# Sequence changes in an antibody Fv against a Micrococcales excisionase family DNA binding protein

Target, an excisionase family DNA binding protein from Micrococcales: MTQDAVEALLADQPDIMTPQEVADLLRVSHHTIARWRRDGRLRAFDMGRTVRIRKEDLRELLQAAYGQPPKGDDET

Starting Fv, with the heavy and light chains each numbered sequentially: VH: QVQLVESGGGLVQPGGSLRLSCAASGFTFSKYPMSWVRQAPGKGLEWVSAISQGADLIYYADSVKGRFTISRDNSKNTLYLQMNSLRAEDTAVYYCARLNLWTTSPKYRDVWGQGTLVTVSS VL: QSALTQPASVSGSPGQSITISCTGTSSDIGRYDFVSWYQQHPGKAPKLMIYGVSNRPSGVSNRFSGSKSGNTASLTISGLQAGDEADYYCSSLELIPGRVVFGTGTKVEIK

All structures and effects of changes described here were inferred from computed predictions rather than measured.

(1) Changing heavy Ser52 to His, in CDR-H2, sent predicted binding sharply downward. The serine had rested against target Ala65 and Tyr66, with its backbone hydrogen-bonded to that tyrosine. The mutant could not be placed reliably on the target, perhaps because an imidazole ring needs more room than this site offered. The starting design remained the reference, the best design so far and the basis for the next mutant.

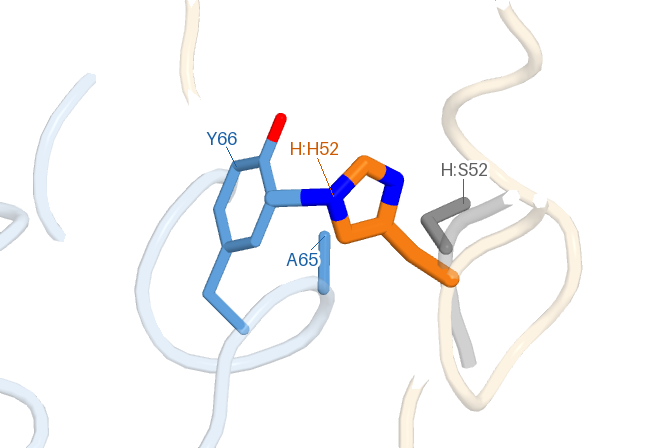
Heavy Ser52 to His beside target Ala65 and Tyr66, with the old side chain gray, the new one orange and target residues blue. Each close-up shows one of several predicted models, with close polar atoms joined by dashes; some don't hold up in repeat predictions, and the text doesn't count them.

(2) Heavy Gln53 to Phe, in CDR-H2, was expected to weaken the complex. Glutamine had packed against target Ala65, shared a backbone hydrogen bond with it, and bonded through its side chain to the backbone of target Gly67. Phenylalanine lay against target Ala64 and Ala65 but made neither bond. That loss probably outweighed new contacts from heavy Asp56 to target Trp36 and heavy Thr104 to target Thr2. The change was dropped.

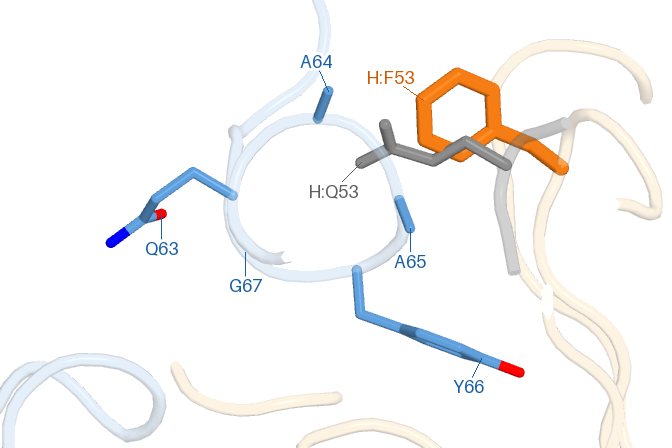
Heavy Gln53 to Phe, with target Gln63 through Gly67.

(3) Heavy Tyr32 to Phe in CDR-H1, together with light Arg99 to Ile in CDR-L3, yielded a tighter predicted binder. The tyrosine had contacted target Pro69 and Asp74, hydrogen-bonding to the latter, whereas phenylalanine held no consistent contact. The arginine had placed its positive charge near target Arg27, which isoleucine only grazed. Heavy Tyr108 also gained packing against target Glu75. Relief of charge repulsion is a plausible explanation, but neither change was tested alone. This mutant became the reference.

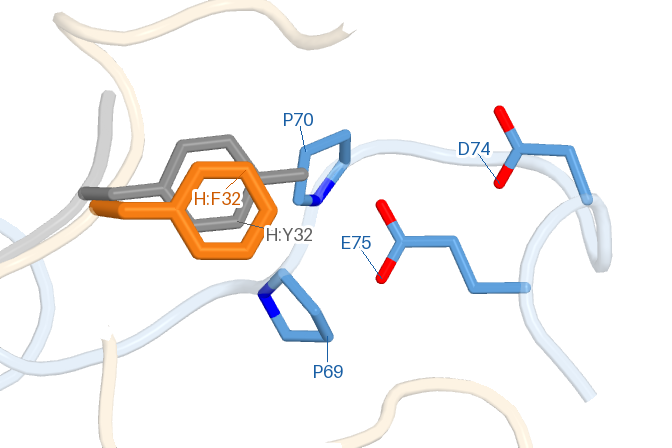
Heavy Tyr32 to Phe, with target Pro69, Pro70, Asp74 and Glu75.

(4) When light Phe34 to Asp was introduced into CDR-L1, predicted binding declined steeply. The ring had lain against target Gln3, Asp4 and Ala5, and with aspartate no dependable complex emerged. A short carboxylate offers little packing surface and may also have been repelled by target Asp4. The reference kept its phenylalanine.

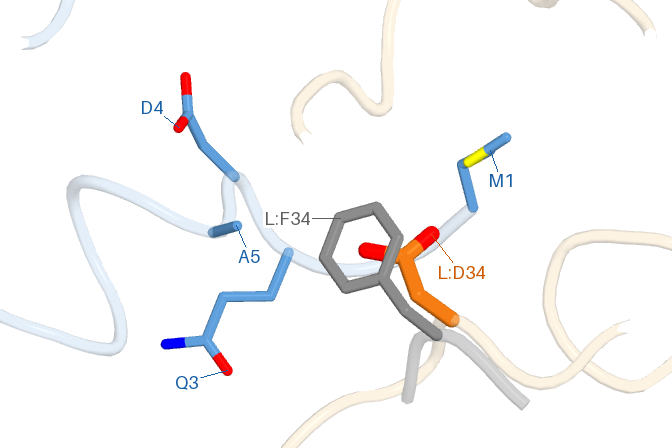
Light Phe34 to Asp, with target Met1, Gln3, Asp4 and Ala5.

(5) Heavy Ser105 to Lys in CDR-H3 and light Pro97 to Ala in CDR-L3 together greatly weakened the modelled interface. Lysine packed against target Thr2, which serine had only brushed. Alanine, however, lost the proline's packing and backbone hydrogen bond with target Tyr66 and merely skimmed target Arg27. Heavy Trp102 also lost contact with target Gly67 and Pro69. Gains elsewhere, including a salt bridge from light Arg31 to target Asp12, apparently did not compensate. The two effects could not be separated, and neither change was kept.

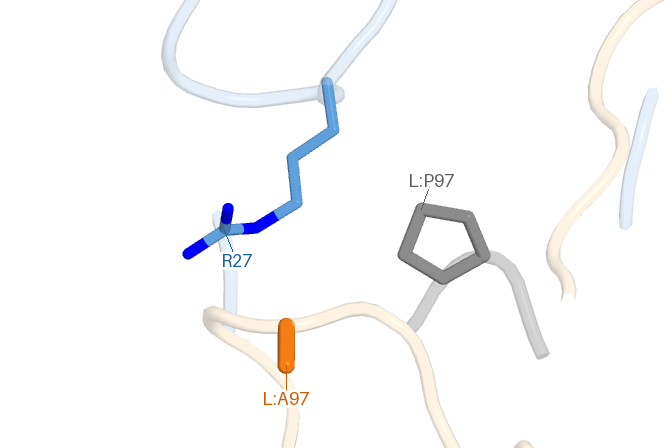
Light Pro97 to Ala near target Arg27, with the old binder laid onto the new pose.

(6) The mutant combining heavy Trp102 to Phe in CDR-H3 with light Pro97 to Asp was predicted to perform far worse than the reference. Tryptophan had packed against target Tyr66, Gly67 and Pro69 while its backbone bonded to that of target Ala5, and the proline had also contacted target Tyr66. No reliable binding arrangement was found. A smaller ring, a charge in place of a rigid nonpolar residue, or both could have been responsible. Both changes were discarded.

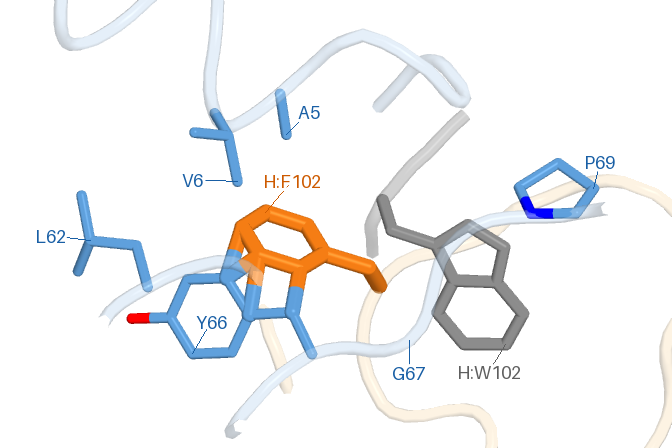
Heavy Trp102 to Phe, with target Ala5, Val6, Leu62, Tyr66, Gly67 and Pro69.

(7) Heavy Lys31 to Ile, in CDR-H1, moved predicted binding far downward. Lysine had leaned on target Pro70, and the mutant's placement was too uncertain to read contacts from. That modest packing does not explain so large an effect, although a positive charge may suit the target's acidic tail nearby. Lysine stayed.

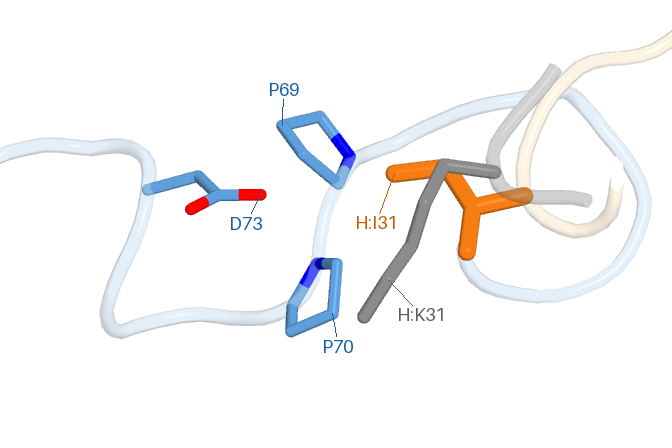
Heavy Lys31 to Ile, with target Pro69, Pro70 and Asp73.

(8) Heavy Leu57 to Ile in CDR-H2, paired with heavy Thr104 to Tyr in CDR-H3, was expected to weaken the complex severely. Leucine had packed against target Trp36 and Tyr66, with a backbone hydrogen bond to the latter. Threonine had gripped the backbone of target Gln3 through both its own backbone and its hydroxyl. The mutant had no trustworthy docked structure. Altered branching or the bulky new ring may have spoiled a close fit, but neither could be singled out. The reference was unchanged.

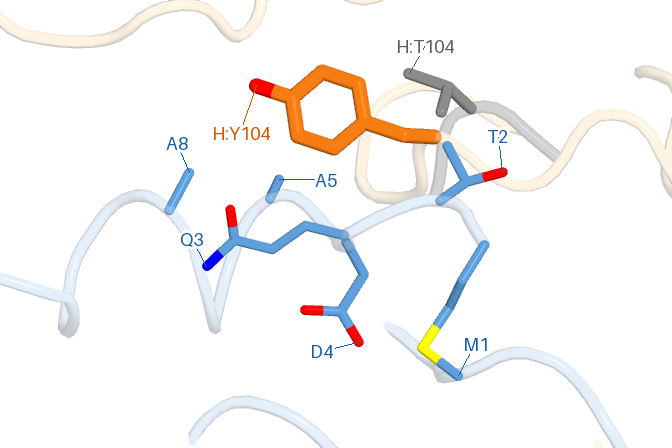
Heavy Thr104 to Tyr, with target Met1 through Ala5 and Ala8.

(9) Heavy Gln53 to Arg gave a binder predicted to hold the target more tightly. In the reference, glutamine had packed against target Ala65 and shared a backbone hydrogen bond with it. Arginine kept these contacts, added packing against target Ala64, and hydrogen-bonded to the backbones of target Gln63, Ala64 and Gly67. A long hydrogen-bond donor probably suits the carbonyls exposed at the end of this helix, which would also explain why phenylalanine fared poorly. This mutant became the reference.

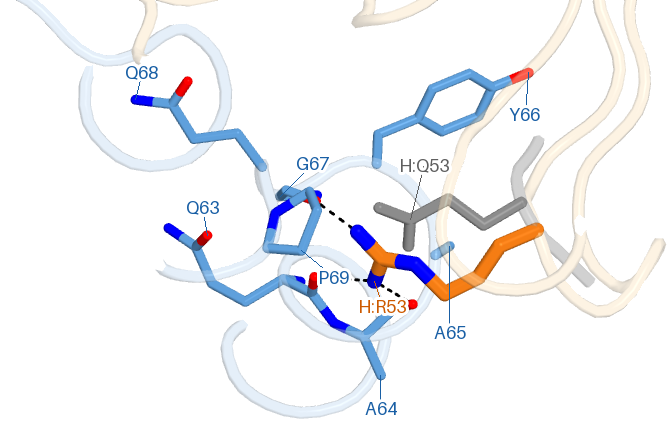
Heavy Gln53 to Arg, with target Gln63 through Pro69.

(10) When heavy Ser52 to Arg was introduced, predicted binding fell greatly. Arginine still packed against target Ala65 and Tyr66, but the backbone hydrogen bond to that tyrosine disappeared, as did its bond from heavy Leu57 and its packing with heavy Pro33. Heavy Arg53 lost its backbone bond to target Ala65. New contacts, including a salt bridge from heavy Asp56 to target Arg35, seemed insufficient. Together with the histidine result, this suggested that the position needs a small residue, and serine was retained.

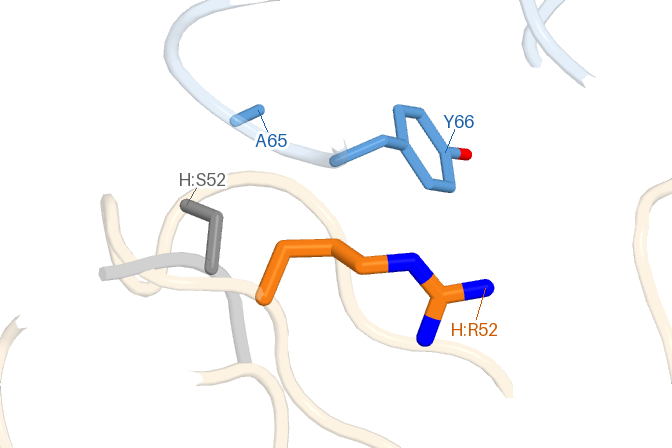
Heavy Ser52 to Arg, with target Ala65 and Tyr66.

(11) Heavy Thr104 to Leu weakened the computed interface. Threonine had packed against target Gln3 and hydrogen-bonded to its backbone, whereas leucine scarcely reached it. Hydrogen bonds from heavy Thr103 to target Gln3, heavy Ser105 to target Thr2, and heavy Gly26 to the backbone of target Thr76 also went. A small hydroxyl-bearing residue seemed to help secure the target's N-terminus, consistent with the paired mutant that had tyrosine here. The change was dropped.

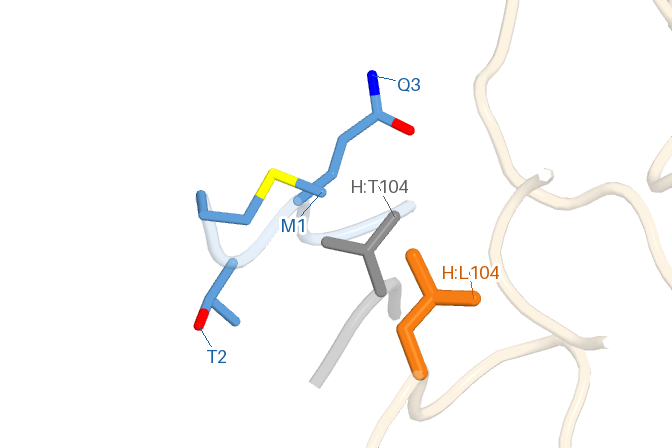
Heavy Thr104 to Leu, with target Met1, Thr2 and Gln3.

(12) The heavy Lys107 to Val mutant, in CDR-H3, performed far worse than the reference in the prediction. Lysine had lain along target Gln68 and Lys71, with a backbone hydrogen bond to the glutamine. Valine made no lasting contact. Despite some gains around target Tyr66, the binder also lost contacts with target Pro69, Glu75 and Thr76. Lysine's length and flexibility may have helped position the target's tail, and the reference kept it.

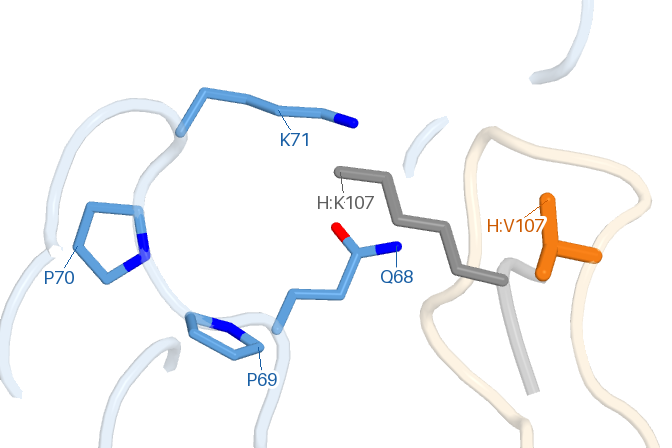
Heavy Lys107 to Val, with target Gln68 through Lys71.

(13) Light Pro97 to Lys drove predicted binding steeply down. In this reference, proline nestled against target Ala5, Val6 and Tyr66, while the mutant gave no credible bound structure. Unlike the earlier alanine and aspartate changes, this one was made alone. All three results fit a need for a compact, rigid, nonpolar ring, and proline stayed.

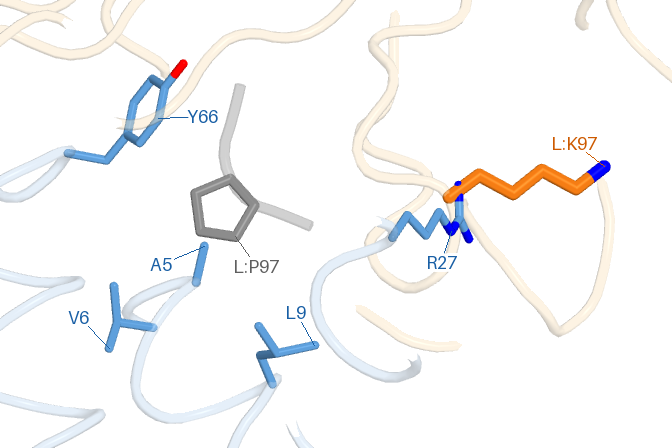
Light Pro97 to Lys, with the mutant laid onto the earlier design's pose beside target Ala5, Val6, Leu9, Arg27 and Tyr66.

(14) Heavy Tyr59 to Phe, in CDR-H2, was expected to leave the complex about as strong as before. Removing the hydroxyl cost a hydrogen bond to the backbone of target Leu26, but the ring now packed against target Val28 and Tyr66. Heavy Ala50 and Leu57 gained contacts too. The gains and the loss appeared to cancel, and the change was not carried forward.

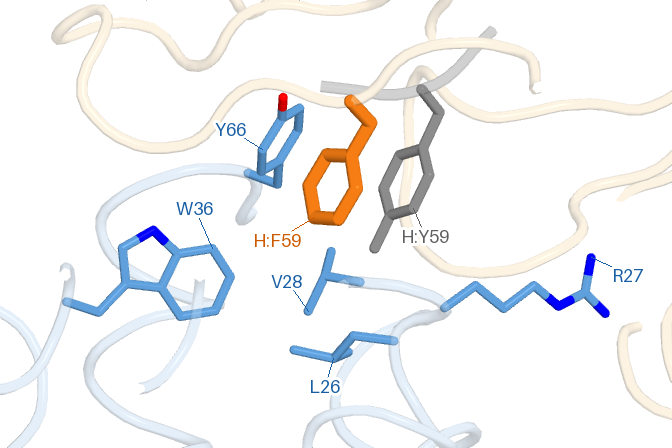
Heavy Tyr59 to Phe, with target Leu26, Arg27, Val28, Trp36 and Tyr66.

(15) Heavy Pro106 to Leu in CDR-H3, with light Glu94 to Tyr in CDR-L3, yielded a binder predicted to be roughly equivalent to the reference. Proline had only brushed target Gln68, and glutamate target Arg27. Neither replacement made a persistent contact, suggesting that both positions were peripheral. Elsewhere, added packing at target Ala65 and Tyr66 accompanied losses at target Thr2 and Gln3. The reference stood.

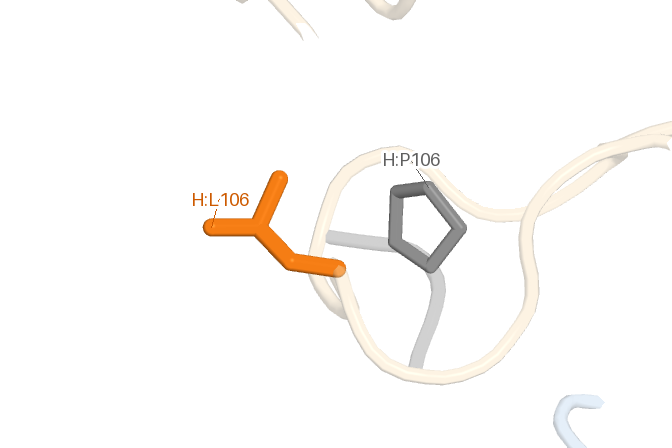
Heavy Pro106 to Leu, with the old binder laid onto the new pose and no target residue close enough to draw.

The best design was mutant 9, carrying heavy Tyr32 to Phe, heavy Gln53 to Arg and light Arg99 to Ile. It was predicted to bind far better than the starting Fv, with a confidently modelled interface.

Final sequence: VH: QVQLVESGGGLVQPGGSLRLSCAASGFTFSKFPMSWVRQAPGKGLEWVSAISRGADLIYYADSVKGRFTISRDNSKNTLYLQMNSLRAEDTAVYYCARLNLWTTSPKYRDVWGQGTLVTVSS VL: QSALTQPASVSGSPGQSITISCTGTSSDIGRYDFVSWYQQHPGKAPKLMIYGVSNRPSGVSNRFSGSKSGNTASLTISGLQAGDEADYYCSSLELIPGIVVFGTGTKVEIK

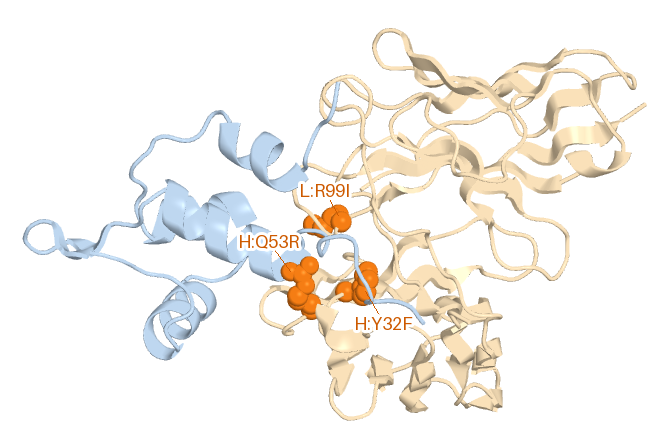
The final complex, with the target pale blue, the binder pale orange and side chains that differ from the start as orange spheres.

The predictions favored a binder that surrounded target Tyr66 while holding both ends of the target chain. Around that tyrosine, they favored a small serine at heavy 52, a long hydrogen-bond donor at heavy 53 and proline at light 97, with nonpolar packing from heavy Pro33 and Leu57. At the target's N-terminus, they favored an aromatic ring at light 34 and threonine at heavy 104, beside the backbone bond from heavy Trp102. Along the C-terminal tail, they favored lysines at heavy 31 and 107, and the final model had salt bridges from heavy Lys31 to target Asp74 and heavy Arg98 to target Glu75. A neutral residue at light 99, near target Arg27, was favored together with phenylalanine at heavy 32.

The predictions argued against bulk at heavy 52, charge at light 34 or 97, and hydrophobic replacements at heavy 31, 53, 104 or 107. They were largely indifferent to the hydroxyl of heavy Tyr59 and to the paired changes at heavy 106 and light 94.